Engineer: The target is a YbaB/EbfC family nucleoid-associated protein from Nocardia, and the site is a surface of helices with neighbouring strands. The binder is a nanobody, numbered sequentially rather than by an antibody scheme.

Target sequence: MDQWKREGLLNANNGLRNQIEDLLDTFQRQQTRLAETYRQLEETRIRAESADRSVAATVDAGGVLTDLSLTPSALRKSPDELARAIVETVTQAAEHAREHQQKFVSPATEDLEEVADLSDLVPEVPDLRDIRTFLRGDRNPPQ

Starting nanobody: EVQLVESGGGVVQPGGSLRLSCVASRIISSLDLMAWYRQTPGNQRDWLATIDNDGIAAYADSVKGRFTVSRDNAKNTVYLQMNSLRPEDTALYYCRDQNGEYWGQGTLVTVSS

Folding the sequences together gives this model.
């Protein structure tokens, strides 16, 4: 290998090393933000009330019901009316959880797009775009 | 730059209530997510609650049912209503723009018999 080809290979290798180092730095920042986000999400509770405030539901960040409160006025409803009020209130709490998750997670996931580009370059790296979609509660649009 | 000023702290007996206020130097309706944290000496700041610009609130499980966050965008103010206070709620309470770098100076809450 002659001198000018060796210098070209060394320059290309340094450029790749710098790109890998930048991606690793991005990944480390994402790990820290992701750990903080997971901790806060584990503790998160979101409450919603029915219009007459007779039913209150609390869900976790994933929309799973963790608490249900009924007032005495709720117990004066027919079983069908009460069941509908509960479903509507739980659904509202779950919708609020999804909206909160989207706003809370969005800055924490901005760097995942850079790491997803790494998965295109290094096949052993998991595709973190699926993790971003889960954390946001979104579905990817058709493209 | 956003400046945040907390107020409403003080000394209260166990079981009492306090309402904290956080006034922003900018229109807070442009701030998507406002948060309350607290800190005891020697410990990291603990997240308590967040509220978005539509008024949707989320709480840490440790304070659910006792603390309520609200916002009044017309007054550029976020509130934390604290009920059924316990001695372990004694801390310096901060508000922040959750996604920003700025914190207020904090307001001290002391719960003692």
């Amino acid at each position: 290998m002659d001198q000018w080809k060796r210098e070209g290979l060394l320059n290309a290798n340094n450029g790749l090393r710098n790109q890998i180092e930048d991606l690793l730095d991005t990944f480390q920042r994402q790990q820290t933000r992701l750990a903080e986000t997971y901790r806060q999400l584990e503790e998160t509770r979101i409450r919603a009330e029915s219009a007459d405030r007779s039913v209150a539901a609390t869900v976790d960040a994933g929309g799973v019901l963790t608490d249900l409160s009924l007032t005495p006025s709720a117990l004066r409803k027919s079983p069908d009316e009460l069941a509908r009020a509960i479903v509507e209130t739980v659904t509202q709490a779950a919708e609020h959880a999804r909206e909160h998750q989207q706003k809370f997670v969005s800055p924490a996931t901005e760097d995942l797009e850079e790491v997803a580009d790494l998965s295109d370059l290094v096949p052993e790296v998991p595709d973190l775009r699926d993790i971003r979609t889960f954390l946001r509660g979104d579905r990817n649009p058709p493209q | 730059e956003v400046q945040l000023v907390e107020s409403g702290g003080g000394v209260v007996q166990p079981g009492g209530s306090l309402r904290l206020s956080c006034v922003a130097s900018r229109i807070i309706s442009s701030l998507d997510l406002m948060a309350w944290y607290r800190q005891t000496p020697g410990n990291q700041r603990d997240w308590l609650a967040t509220i978005d610009n539509d008024g949707i609130a989320a709480y840490a499980d440790s304070v659910k049912g006792r603390f309520t966050v609200s916002r009044d965008n017309a007054k550029n103010t976020v509130y934390l209503q604290m009920n059924s206070l316990r001695p372990e709620d004694t801390a310096l309470y901060y508000c922040r723009d959750q996604n920003g770098e700025y914190w207020g100076q904090g307001t001290l809450v002391t719960v003692s018999s």

Analyst: Every structure and binding effect here is a computational prediction, with no experimental measurement behind it.

Engineer: Do the binder mutations Leu33Met in CDR1 and Ala57Ile in CDR2 tend to improve or spoil binding?

Analyst: They improve predicted binding, and this mutant becomes the working design. Leu33 rests on target Phe104, while the longer, flexible methionine also reaches target His100 and Lys103. Ala57 grazes target Ile46, and isoleucine only brushes Arg45 through Arg47 of that strand. Broader packing may explain the gain, but neither mutation is isolated.

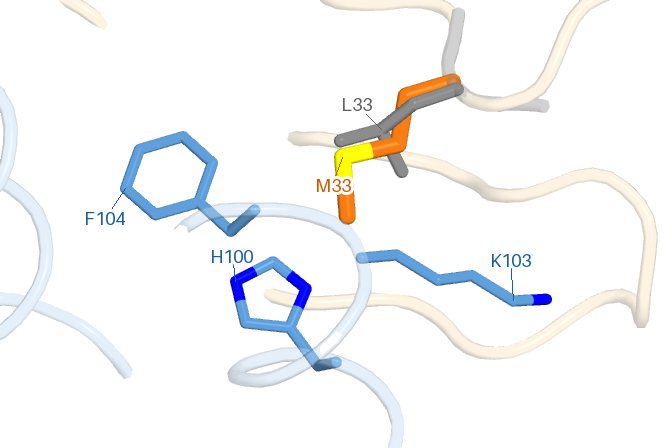
Leu33Met, with the old side chain gray, the new one orange, and target His100, Lys103 and Phe104 blue. These views use one predicted model apiece and draw its polar contacts as dashes; the description keeps to bonds found in a majority of the models.

Engineer: Does Ala58Val in CDR2 strengthen the binder's hold?

Analyst: No, modelled binding gets weaker. Alanine fits against target Ile46 and His100, while valine trades Ile46 for target Thr44. Binder Asn99 also leaves target Pro107, and binder Asp61 nears the like-charged target Glu43. The branched side chain probably nudges the interface out of place.

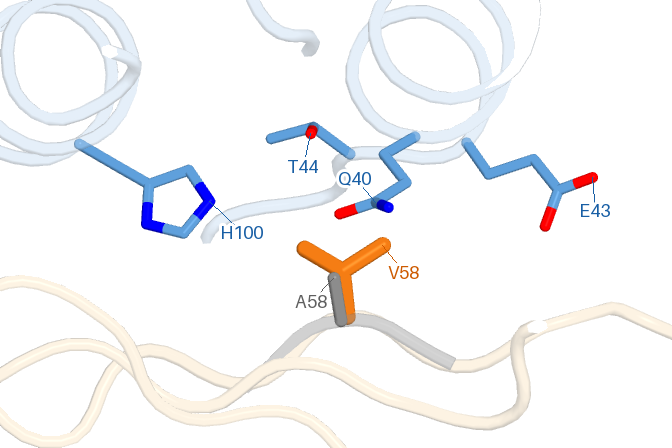
Ala58Val near target Gln40, Glu43, Thr44 and His100, with the old binder overlaid on the new pose.

Engineer: Is Met33Asn with Asn99Asp in CDR3 likely to make the binder stickier?

Analyst: No, it is predicted to be far less sticky, with no reliable placement on the target. Met33 covers target His100, Lys103 and Phe104, and Asn99 lies against target Pro107. A short polar group and a new charge may suit those largely nonpolar contacts poorly.

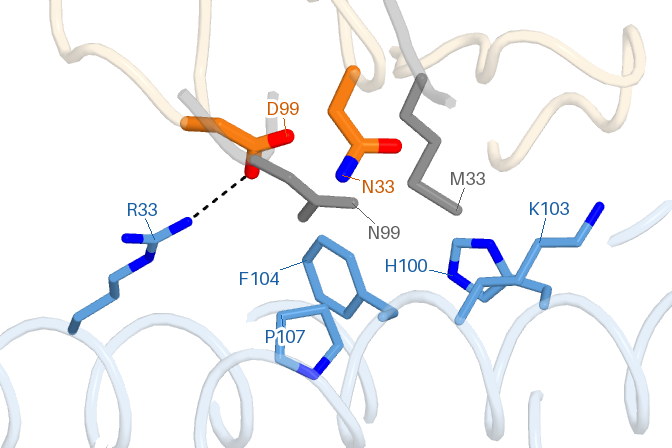
Met33Asn and Asn99Asp with target Arg33, His100, Lys103, Phe104 and Pro107.

Engineer: Is Asp54Tyr in CDR2 an upgrade?

Analyst: No, it is a large predicted downgrade. Asp54 forms a salt bridge with target Lys103, which neutral tyrosine cannot replace. Lost charge or added bulk could be responsible, though the mutant's position is too uncertain to tell.

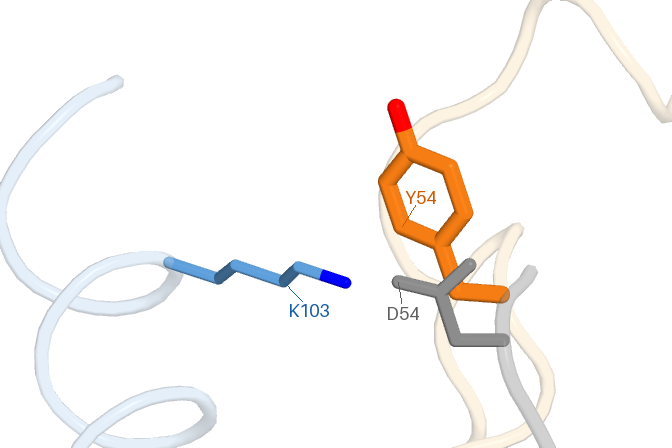
Asp54Tyr beside target Lys103.

Engineer: Does the mutant with Ile57Leu and, in CDR3, Gln98Asn lose or gain affinity?

Analyst: It loses a great deal of computed affinity and finds no convincing fit. Ile57 only skims the target strand, while Gln98 leans on target Phe104. Asparagine may fall short of that ring, but the contacts hardly explain so large a loss.

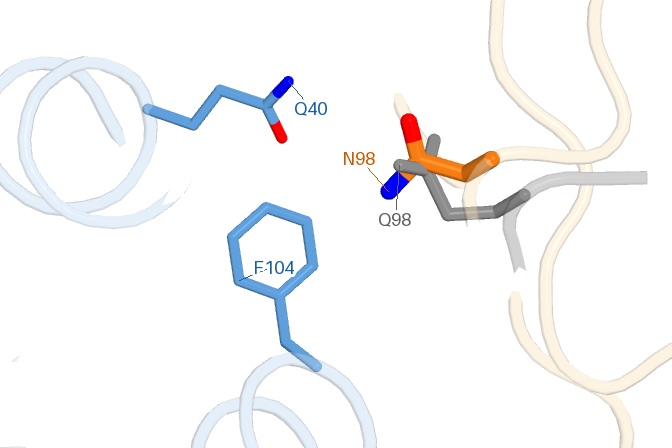
Gln98Asn with target Gln40 and Phe104.

Engineer: Is Ile56Tyr in CDR2 worth synthesizing for tighter binding?

Analyst: No, it is expected to bind far worse. Ile56 nestles against target His96 and Glu99, and tyrosine yields no dependable complex. Its ring may not fit against that helix.

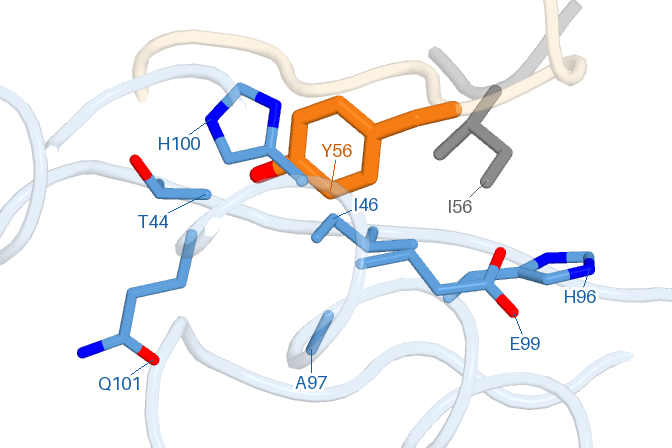
Ile56Tyr overlaid on the earlier design's pose, near target Ile46, His96, Glu99 and His100.

Engineer: Does Ile56Leu tend to improve or spoil binding?

Analyst: It spoils predicted binding badly, leaving the docking uncertain. Leucine matches isoleucine in size but branches differently, so the contact with target His96 and Glu99 seems to depend on shape.

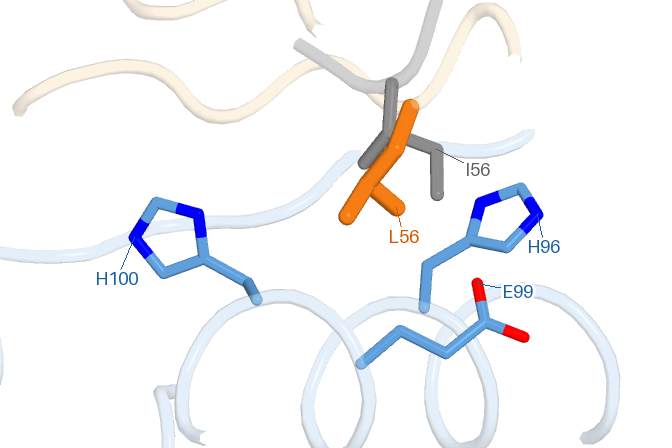
Ile56Leu with target His96, Glu99 and His100.

Engineer: Do Met33Leu and Asn99Tyr strengthen the hold?

Analyst: No, computed binding gets much weaker, with no trustworthy arrangement. Leucine gives up methionine's reach, and tyrosine puts a large ring where Asn99 meets target Pro107. The starting design accommodates Leu33, which casts suspicion on tyrosine without isolating it.

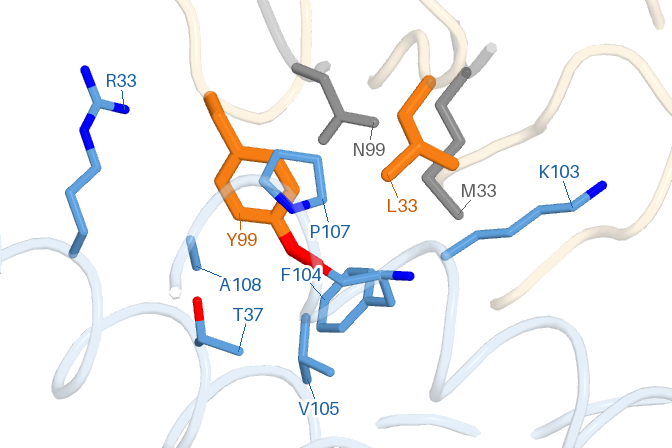
Met33Leu and Asn99Tyr near target Arg33, Lys103, Phe104 and Pro107.

Engineer: Is Ile56Phe likely to make the binder stickier?

Analyst: No, it is far less sticky in the prediction, and no clear binding mode emerges. Tyrosine, leucine and phenylalanine all lack isoleucine's branch next to the backbone, which may be what suits the surface at target His96 and Glu99.

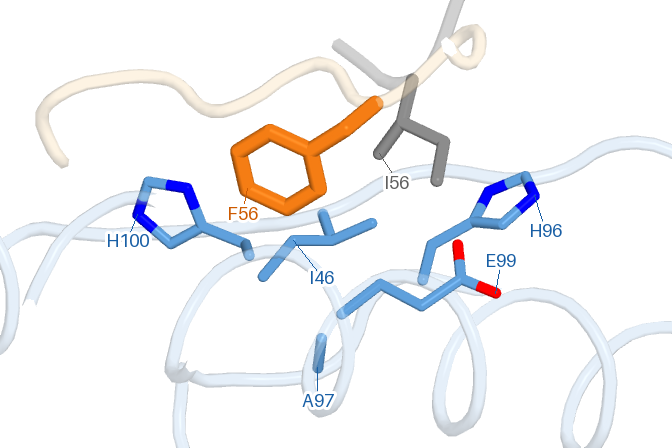
Ile56Phe near target Ile46, His96, Glu99 and His100.

Engineer: Is Tyr59Ser in CDR2 an upgrade?

Analyst: Yes, it is a predicted upgrade, and Ser59 joins the working design. Both residues make a backbone-to-backbone hydrogen bond with target Arg45, so that contact does not explain it. Elsewhere, binder Asp32 gains a salt bridge to target Lys103, and binder Gln98 a hydrogen bond to target Gln40. Meanwhile, binder Met33 leaves target His100, and binder Asn53 loses its hydrogen bond to target Lys103. The smaller side chain may let the binder settle differently.

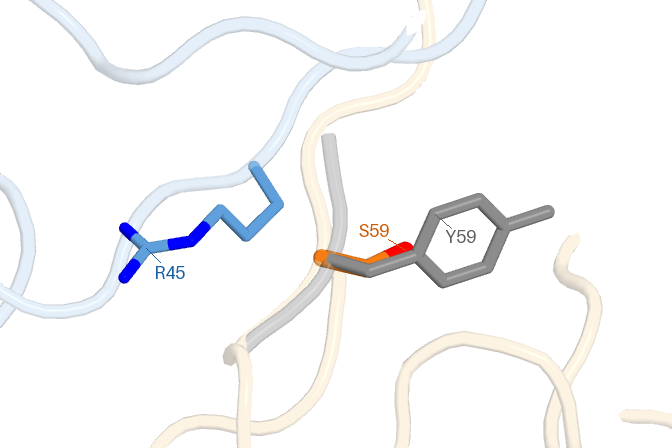
Tyr59Ser beside target Arg45.

Engineer: Does combining Met33Leu with Ser59Tyr lose or gain affinity?

Analyst: It loses modelled affinity. Met33 touches target Lys103 and Phe104, whereas leucine keeps only the latter. The backbone bond from position 59 to target Arg45 persists. Either reversion could contribute.

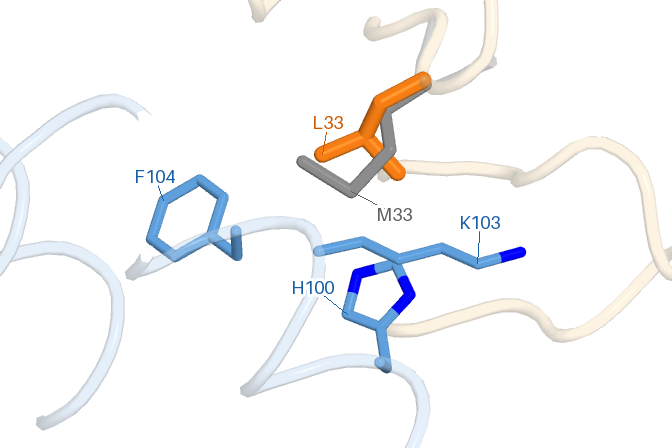
Met33Leu with target His100, Lys103 and Phe104.

Engineer: Is Ala58Leu worth making for tighter binding?

Analyst: No, it is predicted to bind far worse. Leucine retains target Ile46 and His100 and adds target Thr44, and binder Arg96 gains a salt bridge to target Glu36. However, binder Thr50 no longer lies against target His100. Extra contacts need not mean a better fit, and leucine may act as a wedge.

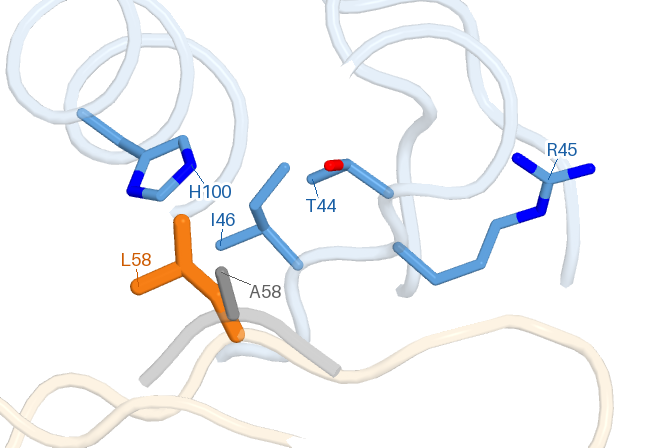
Ala58Leu with target Thr44, Arg45, Ile46 and His100.

Engineer: Do Ala58Gly and Ser59Tyr tend to improve or spoil binding?

Analyst: They spoil computed binding. Without alanine's methyl against target Ile46 and His100, glycine makes only glancing contact, while Tyr59 keeps the backbone bond. The binder's Met33, Thr50 and Asn53 regain earlier contacts, but its Asp32 salt bridge and Thr50 packing disappear. An unfilled space may hurt, though the reversion could too.

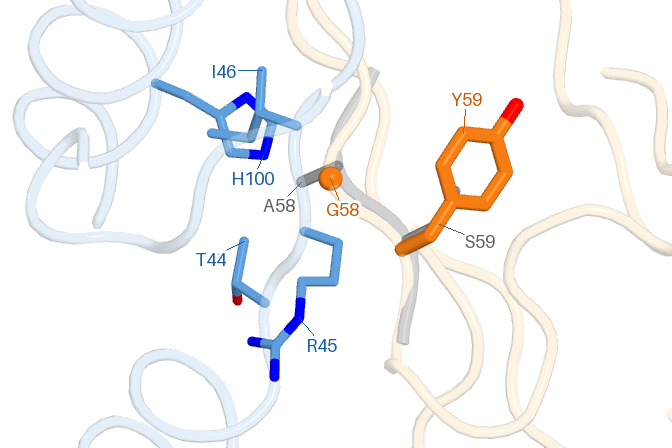
Ala58Gly and Ser59Tyr with target Thr44, Arg45, Ile46 and His100.

Engineer: Do Thr50Arg and Asn53Asp, both in CDR2, strengthen the hold?

Analyst: Yes, they strengthen predicted binding, and both enter the working design. Thr50 simply rests on target His100. Arginine, long and rich in donors, hydrogen-bonds to target Gln40, Thr44, His100 and Gln101 while lying against target His100 and Phe104. Asn53 has no steady partner, whereas aspartate forms a salt bridge with target Lys103.

Binder Met33 and Asp52 also engage target His100, although the binder loses the Asp32 bridge, the Gln98 hydrogen bond and Ile56's contact with target Glu99. Both mutations plausibly help, but their shares are unknown.

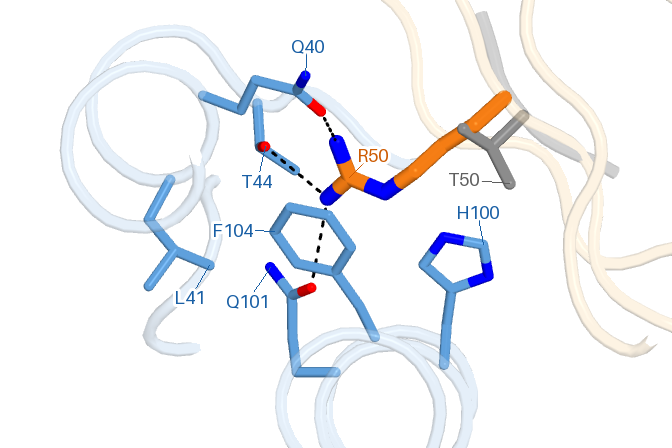
Thr50Arg among target Gln40, Leu41, Thr44, His100, Gln101 and Phe104.

Engineer: Are Ser59Tyr and Gln98Asp likely to make it stickier?

Analyst: No, it is expected to be less sticky. Tyr59 preserves the backbone bond, but the short, charged aspartate scarcely reaches target Phe104, where glutamine sits snugly. Binder Arg50 also loses its bonds to target Thr44 and Gln101, suggesting that the pair loosens nearby contacts.

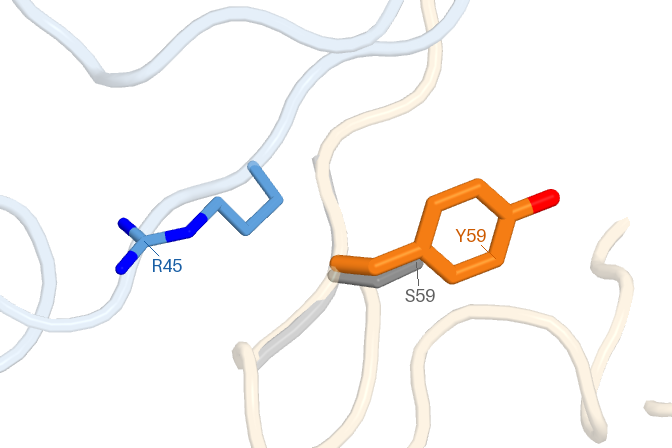
Ser59Tyr beside target Arg45.

Engineer: Is Asp52Thr in CDR2 with Ala58Gly an upgrade?

Analyst: No, it is a modelled downgrade. Threonine still touches target His100 and Lys103 but loses aspartate's hydrogen bond to the first and salt bridge to the second. Glycine again only grazes the target, and binder Arg50 and Ile56 each lose hydrogen bonding. Either mutation could account for the drop.

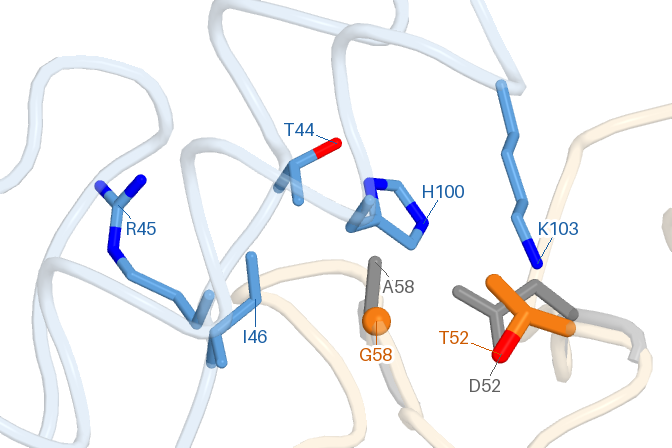
Asp52Thr and Ala58Gly with target Thr44, Arg45, Ile46, His100 and Lys103.

Engineer: Is Arg50Trp with Asn99Met worth synthesizing for tighter binding?

Analyst: No, it is predicted to bind far worse and cannot be placed with confidence. Tryptophan is unlikely to reproduce arginine's hydrogen-bond network. Asn99 now hydrogen-bonds to target Arg33 besides touching target Pro107, and methionine is a poor acceptor. Losing these polar interactions is a plausible cause.

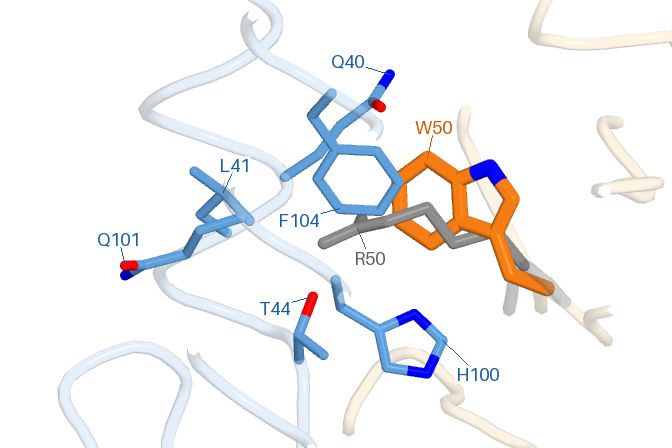
Arg50Trp among target Gln40, Leu41, Thr44, His100, Gln101 and Phe104.

Engineer: Which design is best overall?

Analyst: It is the one carrying Leu33Met, Thr50Arg, Asn53Asp, Ala57Ile and Tyr59Ser. It is predicted to bind far better than the start, with moderate confidence in its interface.

Final sequence: EVQLVESGGGVVQPGGSLRLSCVASRIISSLDMMAWYRQTPGNQRDWLARIDDDGIIASADSVKGRFTVSRDNAKNTVYLQMNSLRPEDTALYYCRDQNGEYWGQGTLVTVSS

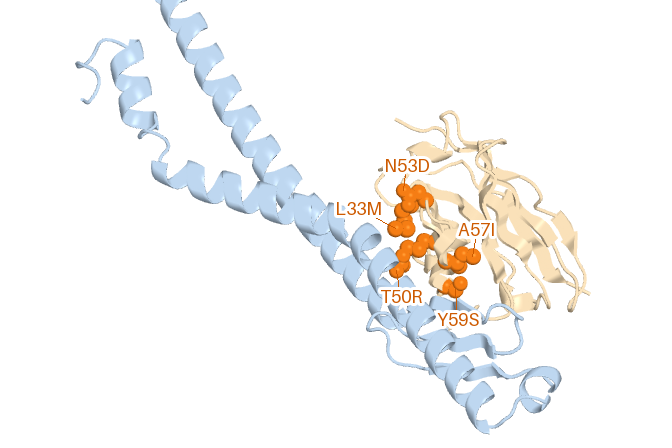
The final complex, with the target pale blue, the binder pale orange and side chains that differ from the start as orange spheres.

Engineer: What does this target want from a binder?

Analyst: The predictions favor an interface centred on CDR2. Binder Arg50 supplies hydrogen bonds around target His100, while binder Asp52, Asp53 and Asp54 surround target Lys103 with negative charge. Flexible Met33 and neutral Gln98 on the binder cover target Phe104, and its polar Asn99 meets target Arg33 and Pro107. From the framework, Trp47 lies against target Gln40, Glu43 and Thr44, and Asp61 pairs with target Arg45.

They also favor particular shapes on the binder: isoleucine at 56, alanine at 58, and serine over tyrosine at 59, where the backbone makes the contact. They disfavor leucine or aromatic rings at 56, extra bulk at 58 and tyrosine at 54. Less certainly, because these mutations come in pairs, they disfavor glycine at 58, shorter side chains at 33 or 98, and replacing the binder's Arg50, Asp52 or Asn99.